Fitting a minibinder to a winged helix-turn-helix regulator

The chemical problem at this site is that nonpolar and polar groups lie side by side. Valine and tyrosine offer surface to cover, while nearby arginine, serine and histidine carry groups that need either water or a hydrogen-bonding partner. The target is a winged helix-turn-helix transcriptional regulator from Erysipelotrichaceae, possibly a single domain of it, and the binder is a helical protein of 89 residues.

Target sequence: MNLRLNQQDRIVYADGEALHLTKSECGILSVLMAHPDCVVSSEQIYREVFAQEPYACRGTIYVHVRHLRAKIEQDPDCPQHILMAWGKGYLYHP

Starting binder: SNAEAEDAISDFIVSVETIILLIGGPKTKNLAKTLKKLIKDKIKQKKSTKELLKEAKKLEKQIKGENPENDKLIEQAIKQAEKILKMMQ

Predicted starting complex, target first:
Amino acid sequence: MNLRLNQQDRIVYADGEALHLTKSECGILSVLMAHPDCVVSSEQIYREVFAQEPYACRGTIYVHVRHLRAKIEQDPDCPQHILMAWGKGYLYHP
Amino acid sequence: SNAEAEDAISDFIVSVETIILLIGGPKTKNLAKTLKKLIKDKIKQKKSTKELLKEAKKLEKQIKGENPENDKLIEQAIKQAEKILKMMQ
Repeated sequence: MNLRLNQQDRIVYADGEALHLTKSECGILSVLMAHPDCVVSSEQIYREVFAQEPYACRGTIYVHVRHLRAKIEQDPDCPQHILMAWGKGYLYHP
Repeated sequence: SNAEAEDAISDFIVSVETIILLIGGPKTKNLAKTLKKLIKDKIKQKKSTKELLKEAKKLEKQIKGENPENDKLIEQAIKQAEKILKMMQ
């Protein structure tokens, strides 16, 4: 099942449901969806979403991804779309 | 606006959770609890938020000084809390 993101309104459509995303959640999802199945590092995600030099970026992005998964994954503990490439970053799988 | 407050609260919660994840320890857990209660009480429009902010700053002083990256993360969380308090006045 594919997610659809309306970045302007910060709405993601998941399982036929429209879910509102915070600015940061929308930014993270947008970055990952721009290059499906391509790994994006936590540092790169941080720079693109927050437009500043990263500090504590792995922990910060990890926590944001947990919140994002809780909204869009059917089982956040066994995600199907927002996947971790351990030691490398995250990717979006359609 | 309400959307701006919601975004600020979300980022604040992430900062607090990141503090617990990366720093840990009982003083840090107390700081996180105090900061969460501060914002929760402000949302419920309770009058105790000045005391909780003072307590959070006291805990900050007890934790800071060992790791500059951790110090920045704690400072950011407190600044985010202060911003939310102003937005909701």

All structures and outcomes here are computed, and none has been tested in the laboratory.

At the start, the binder's first helix runs past the target's Arg10, Thr22, Lys23 and Ser24 and along the helix bearing Gly59, Tyr62, Val63, His64 and His67. Its fourth helix meets the target loop at Tyr55. Each variant is made from the best design so far, called the reference, and compared with it. Swaps are always in the binder.

Variant 1. Threonine goes in place of Val14, a first-helix residue that rests against the target's Val63 and His64. Predicted affinity decreases sharply, and the swap is dropped. No reliable bound arrangement emerges. Threonine is nearly the shape of valine, with a hydroxyl for one methyl, so the likely cost is burying a polar group where it finds no partner.

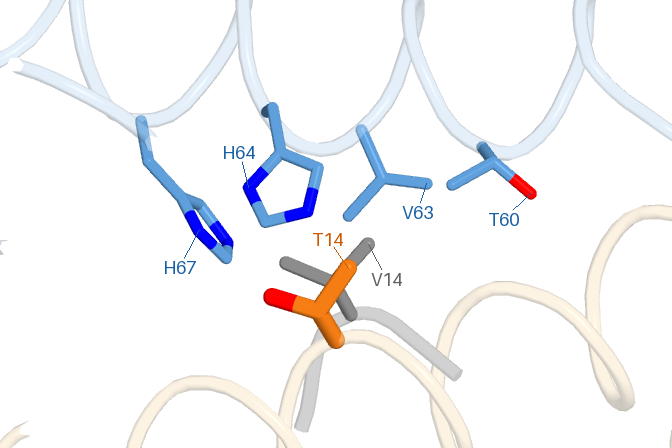
Threonine (orange) in place of Val14 (gray), with the target's Thr60, Val63, His64 and His67 in blue. In every panel, a dashed line is a polar contact in that particular model; only those that persist from model to model count as bonds in the text.

Variant 2. Lysine in place of Glu82 reverses a charge in the fourth helix, at a position with no lasting contact with the target. The prediction is essentially unchanged, and the reference keeps its glutamate. The lysine also stays clear of the target, which probably explains why the charge matters so little.

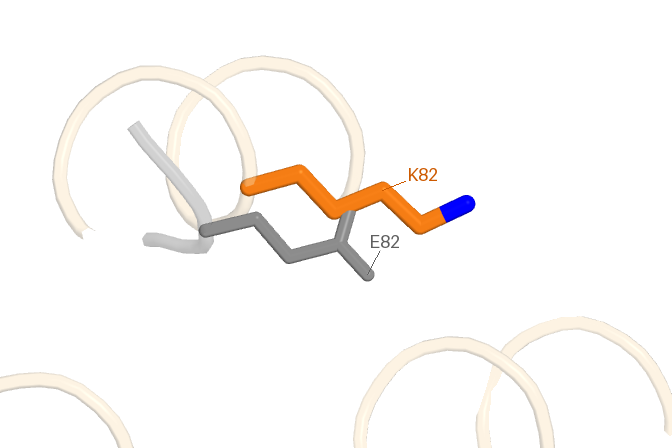
Lysine in place of Glu82, with no target residue near enough to draw.

Variant 3. Serine goes in place of Leu21, which lies against the target's Tyr62 from the first helix. This variant is predicted to bind far more weakly and is set aside. Its placement on the target is uncertain. Serine is short and polar, and presumably cannot cover the aromatic ring as leucine does.

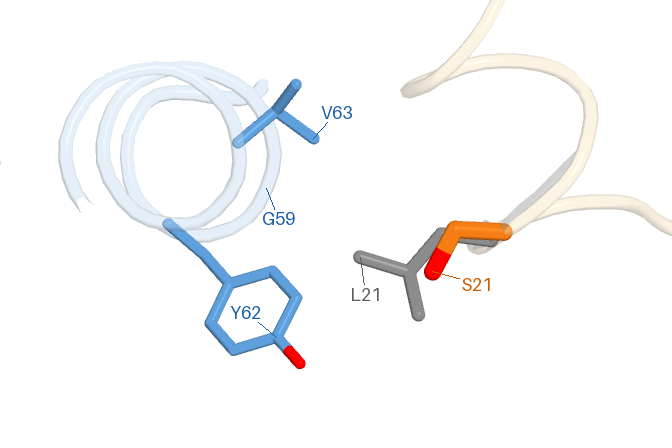
Serine in place of Leu21, near the target's Gly59, Tyr62 and Val63.

Variant 4. The first helix takes leucine in place of Ala3 and aspartate in place of Glu17. Ala3 only grazes the target's Arg10, whereas Glu17 leans on Val63 and hydrogen-bonds to His67. The pair comes out behind in the prediction, so the reference stands. Leu3 brushes the target's Arg10 and His20, and Asp17 keeps the Val63 contact but loses the hydrogen bond. Aspartate, one methylene shorter, may not reach the histidine, though this variant alone cannot separate the swaps.

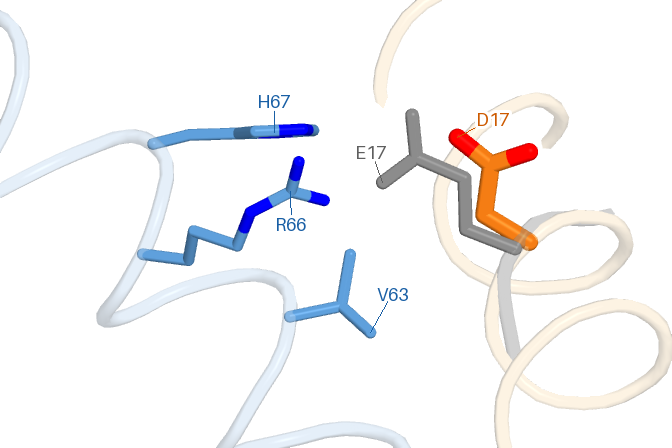
Aspartate in place of Glu17, beside the target's Val63, Arg66 and His67.

Variant 5. Leucine in place of Ala3, the residue grazing the target's Arg10, is now tried alone. Predicted affinity increases, and this becomes the reference. Leu3 again touches Arg10 and His20 only lightly, so a little extra coverage is at best a tentative explanation. The comparison does point to Asp17 as the liability in variant 4.

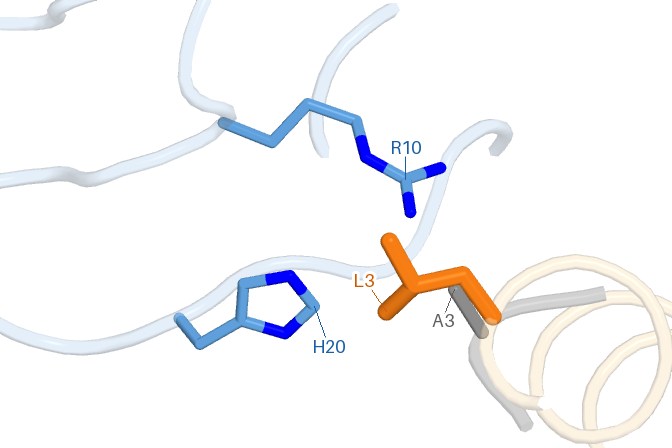
Leucine in place of Ala3, with the target's Arg10 and His20.

Variant 6. This variant has isoleucine in place of Asp11, alanine in place of Leu22, serine in place of Lys72 and glutamine in place of Leu73. In the first helix, Asp11 hydrogen-bonds to the target's Ser24 and Leu22 sits against Gly59. In the fourth, Lys72 lies on Tyr55, and Leu73 skims Tyr55 and Ala56. The variant falls far behind in the prediction and is discarded. No dependable complex is found. Isoleucine cannot make the hydrogen bond, and the other swaps reduce nonpolar surface, but the blame cannot be divided.

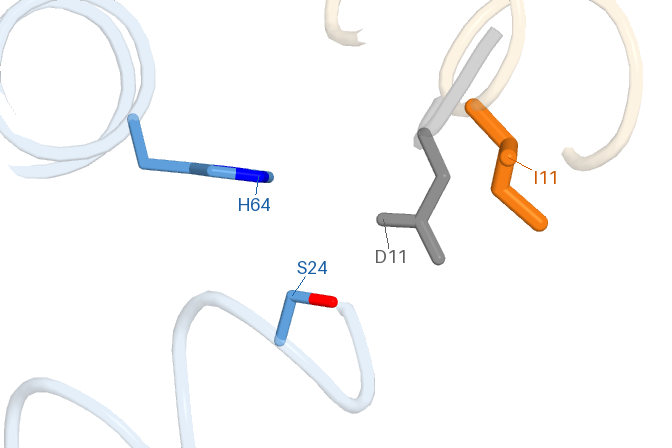
Isoleucine in place of Asp11, overlaid on the earlier pose near the target's Ser24 and His64.

Variant 7. Leucine in place of Ile13 accompanies glycine in place of Glu17. Ile13 just reaches the target's His67, while Glu17 hydrogen-bonds to that histidine and touches Val63. Predicted affinity decreases greatly, and neither swap is kept. The binder finds no clear position. Glycine removes the hydrogen-bonding side chain and tends to loosen a helix, making it the likelier cause, although Leu13 is not tested alone.

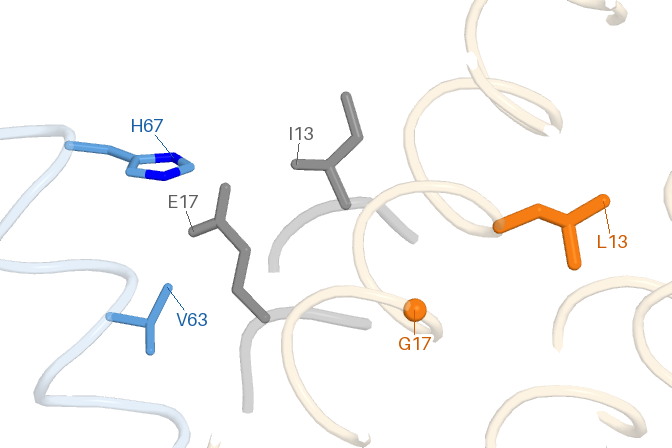
Glycine in place of Glu17 and leucine in place of Ile13, overlaid on the earlier pose by the target's Val63 and His67.

Variant 8. Alanine goes in place of Lys46, a third-helix residue that makes no sustained contact with the target. The variant is predicted to bind more tightly and becomes the reference, now carrying Leu3 and Ala46. The alanine has no steady partner on the target either, so contacts do not explain the gain.

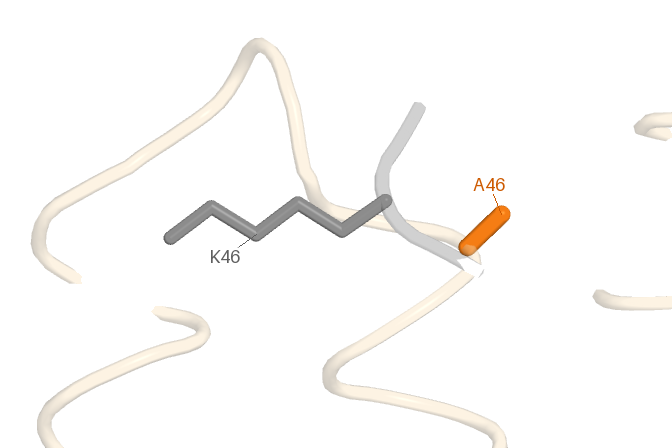
Alanine in place of Lys46, with the old binder overlaid on the new pose and no target residue near enough to draw.

Variant 9. Arginine goes in place of Glu69, a fourth-helix residue that hydrogen-bonds to the backbone of the target's Ala56. The result is a large decrease in predicted affinity, and Glu69 stays. Arg69 holds no steady contact, although the binder's Leu73 now settles against Ala56. A carboxylate can accept a hydrogen bond from a backbone NH, whereas arginine is a donor, longer and oppositely charged, so it probably fits this loop poorly.

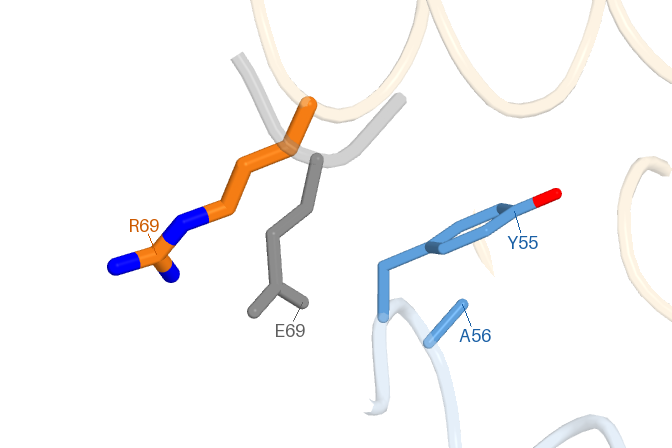
Arginine in place of Glu69, near the target's Tyr55 and Ala56.

Variant 10. Serine in place of the binder's own Ala56 is paired with aspartate in place of Glu69. The former position, in the third helix, has no regular target contact, while Glu69 bonds to the backbone of the target's Ala56. Much weaker binding is predicted, and the reference is retained. The modelled complex is unreliable. Aspartate preserves the charge, so reach may matter at position 69, but the serine could instead be disturbing the binder's fold.

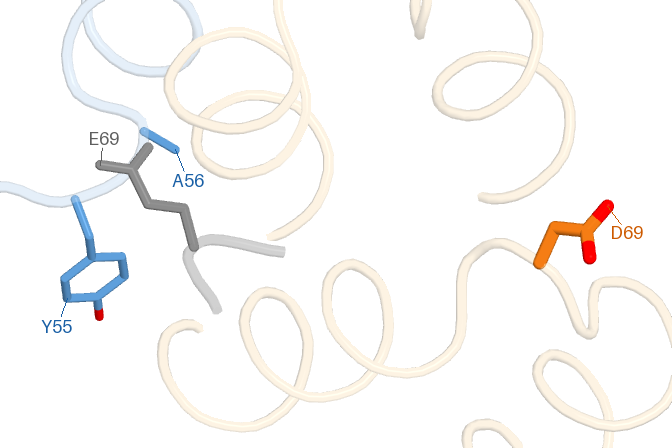
Aspartate in place of Glu69, overlaid on the earlier pose beside the target's Tyr55 and Ala56.

Variant 11. The swaps are glutamine in place of Leu3, threonine in place of Ile63, alanine in place of Pro68 and glutamine in place of Lys83. Leu3 brushes the target's Arg10 and His20, while the others, in the third and fourth helices, have no lasting target contact. The variant comes out ahead in the prediction, and all its swaps enter the reference. Gln3 rests more fully on Arg10, and the rest remain off the interface. A polar amide may suit the arginine and alanine may favor the helix, but no single swap can be credited.

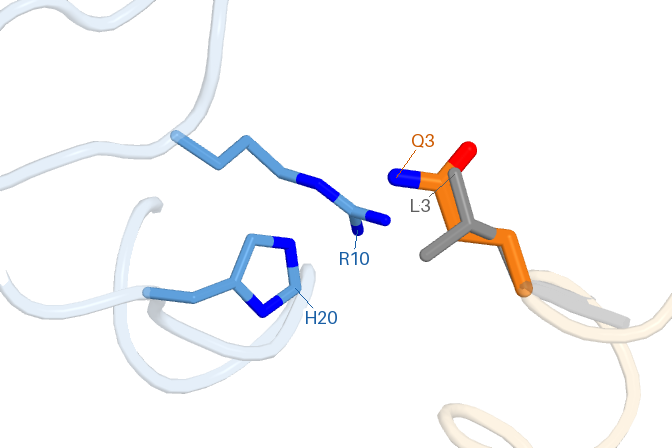
Glutamine in place of Leu3, with the target's Arg10 and His20.

Variant 12. The first helix receives leucine in place of Asp11, tyrosine in place of Ile13, glutamine in place of Val14 and asparagine in place of Leu22. Asp11 bonds to the target's Ser24, Val14 covers Val63 and His64, and Ile13 and Leu22 graze His67 and Ala56 respectively. Predicted affinity decreases steeply, and the set is rejected. No convincing pose results. Plausibly the polarity is misplaced, with hydrocarbon facing the serine and an amide facing the valine, though any of these swaps could contribute.

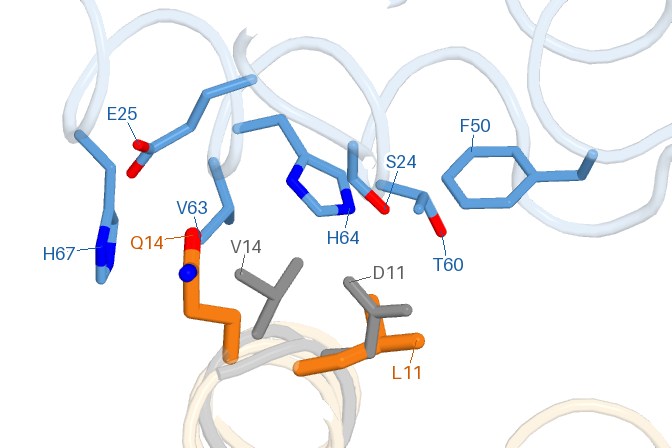
Glutamine in place of Val14 and leucine in place of Asp11, overlaid on the earlier pose near the target's Ser24, Val63 and His64.

Variant 13. Tryptophan goes in place of Asp7. This first-helix aspartate forms a salt bridge with the target's Arg10, lies against Lys23 and hydrogen-bonds to that lysine's backbone. The variant finishes far behind in the prediction, so Asp7 remains. The bound geometry is unresolved. A bulky, neutral indole cannot pair with the arginine's charge and may also crowd the site.

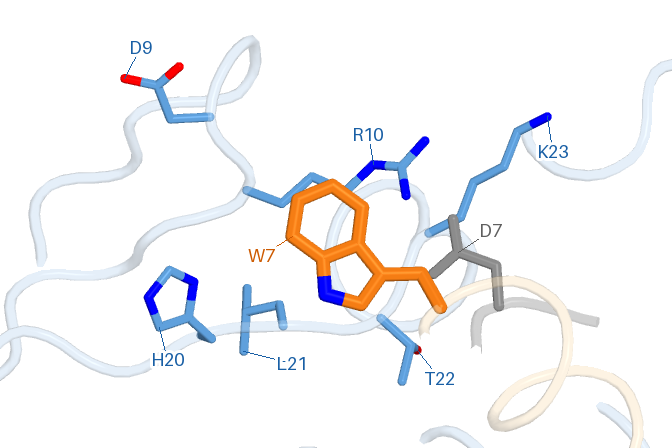
Tryptophan in place of Asp7, near the target's Arg10, Thr22 and Lys23.

Variant 14. Phenylalanine in place of Leu21 comes with histidine in place of Lys72. The old residues lie against the target's Tyr62 and Tyr55 respectively. Tighter binding is predicted, and both swaps join the reference. Each new ring meets the same tyrosine as its predecessor. Elsewhere in the binder, Gln76 moves its hydrogen bond from the target's Tyr55 to Tyr46, Glu69 trades its backbone hydrogen bond for packing against Ala56, and Asp7 loses its bond to the Lys23 backbone. Ring-to-ring contact may explain the gain, but neither swap is isolated. Those backbone bonds appear dispensable in this setting.

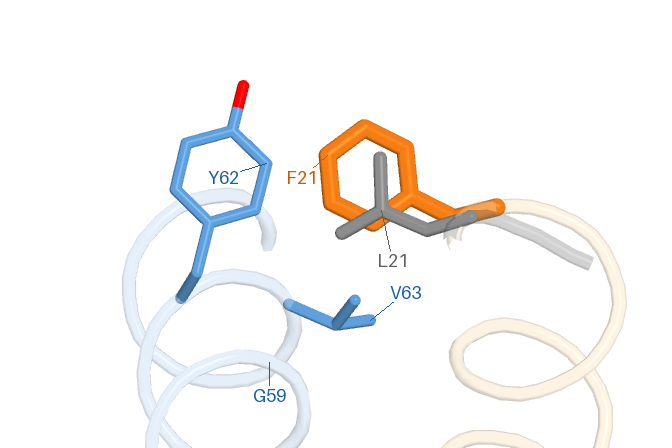
Phenylalanine in place of Leu21, with the target's Gly59, Tyr62 and Val63.

Variant 15. Glutamate goes in place of Val14, which covers the target's Val63 and His64, and glycine in place of Gln76, which bonds to Tyr46. The variant is predicted to bind far more weakly and is not adopted. It has no trustworthy docked position. Burying a charge at position 14 is probably costly, in keeping with variant 1, while glycine gives up a hydrogen bond and may weaken the fourth helix.

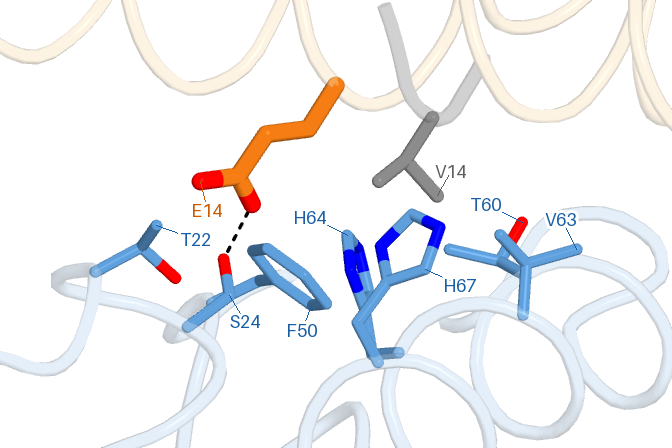
Glutamate in place of Val14, near the target's Phe50, Val63 and His64.

Variant 16. Phenylalanine in place of Asp7 is combined with glutamine in place of Glu17. Asp7 pairs with the target's Arg10 and touches Lys23, while Glu17 contacts Val63 and bonds to His67. Predicted affinity decreases by a wide margin, leaving the reference as it is. No well-defined complex appears. Losing the salt bridge may be enough, as variant 13 suggests, so the effect of glutamine itself is unknown.

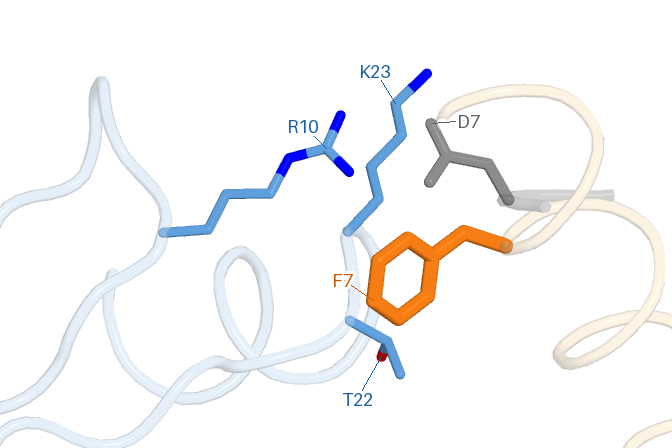
Phenylalanine in place of Asp7, overlaid on the earlier pose by the target's Arg10, Thr22 and Lys23.

The best design overall is variant 14, which comes out far ahead of the start in the prediction and has a well-defined modelled interface. It differs from the start by Gln3, Phe21, Ala46, Thr63, Ala68, His72 and Gln83.

Final binder: SNQEAEDAISDFIVSVETIIFLIGGPKTKNLAKTLKKLIKDKIKQAKSTKELLKEAKKLEKQTKGENAENDHLIEQAIKQAEQILKMMQ

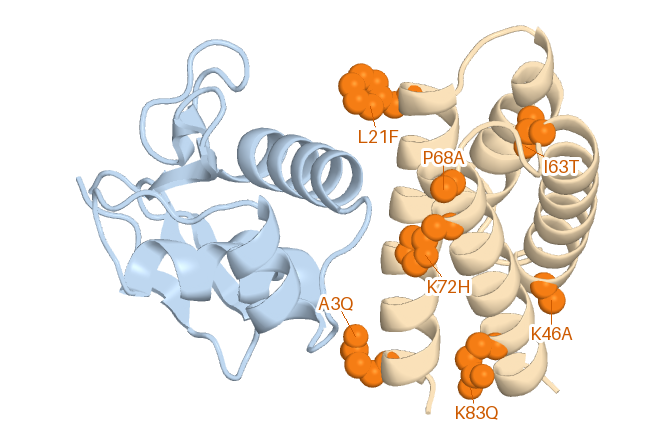
The final complex, with the target pale blue, the binder pale orange and side chains that differ from the start as orange spheres.

For this target, the predictions favor a first helix with nonpolar contacts flanked by acidic ones. Binder position 14 suits valine against the target's Val63 and His64, and position 21 suits leucine or phenylalanine against Tyr62. Around them, the binder's Asp7 pairs with Arg10, Asp11 bonds to Ser24, and Glu17 has the length to reach His67, though Asp11 is never changed alone. The binder's Ser10 rests on Thr22 and its Thr18 on Gly59 and Thr60, both untested by swaps.

On the fourth helix, the favored design sets Glu69, His72 and Leu73 against the target's Tyr55 and Ala56 loop, with Gln76 bonding to Tyr46. The predictions argue against polar side chains at binder position 14, serine at 21, aromatic bulk at 7, shortening Glu17 and arginine at 69.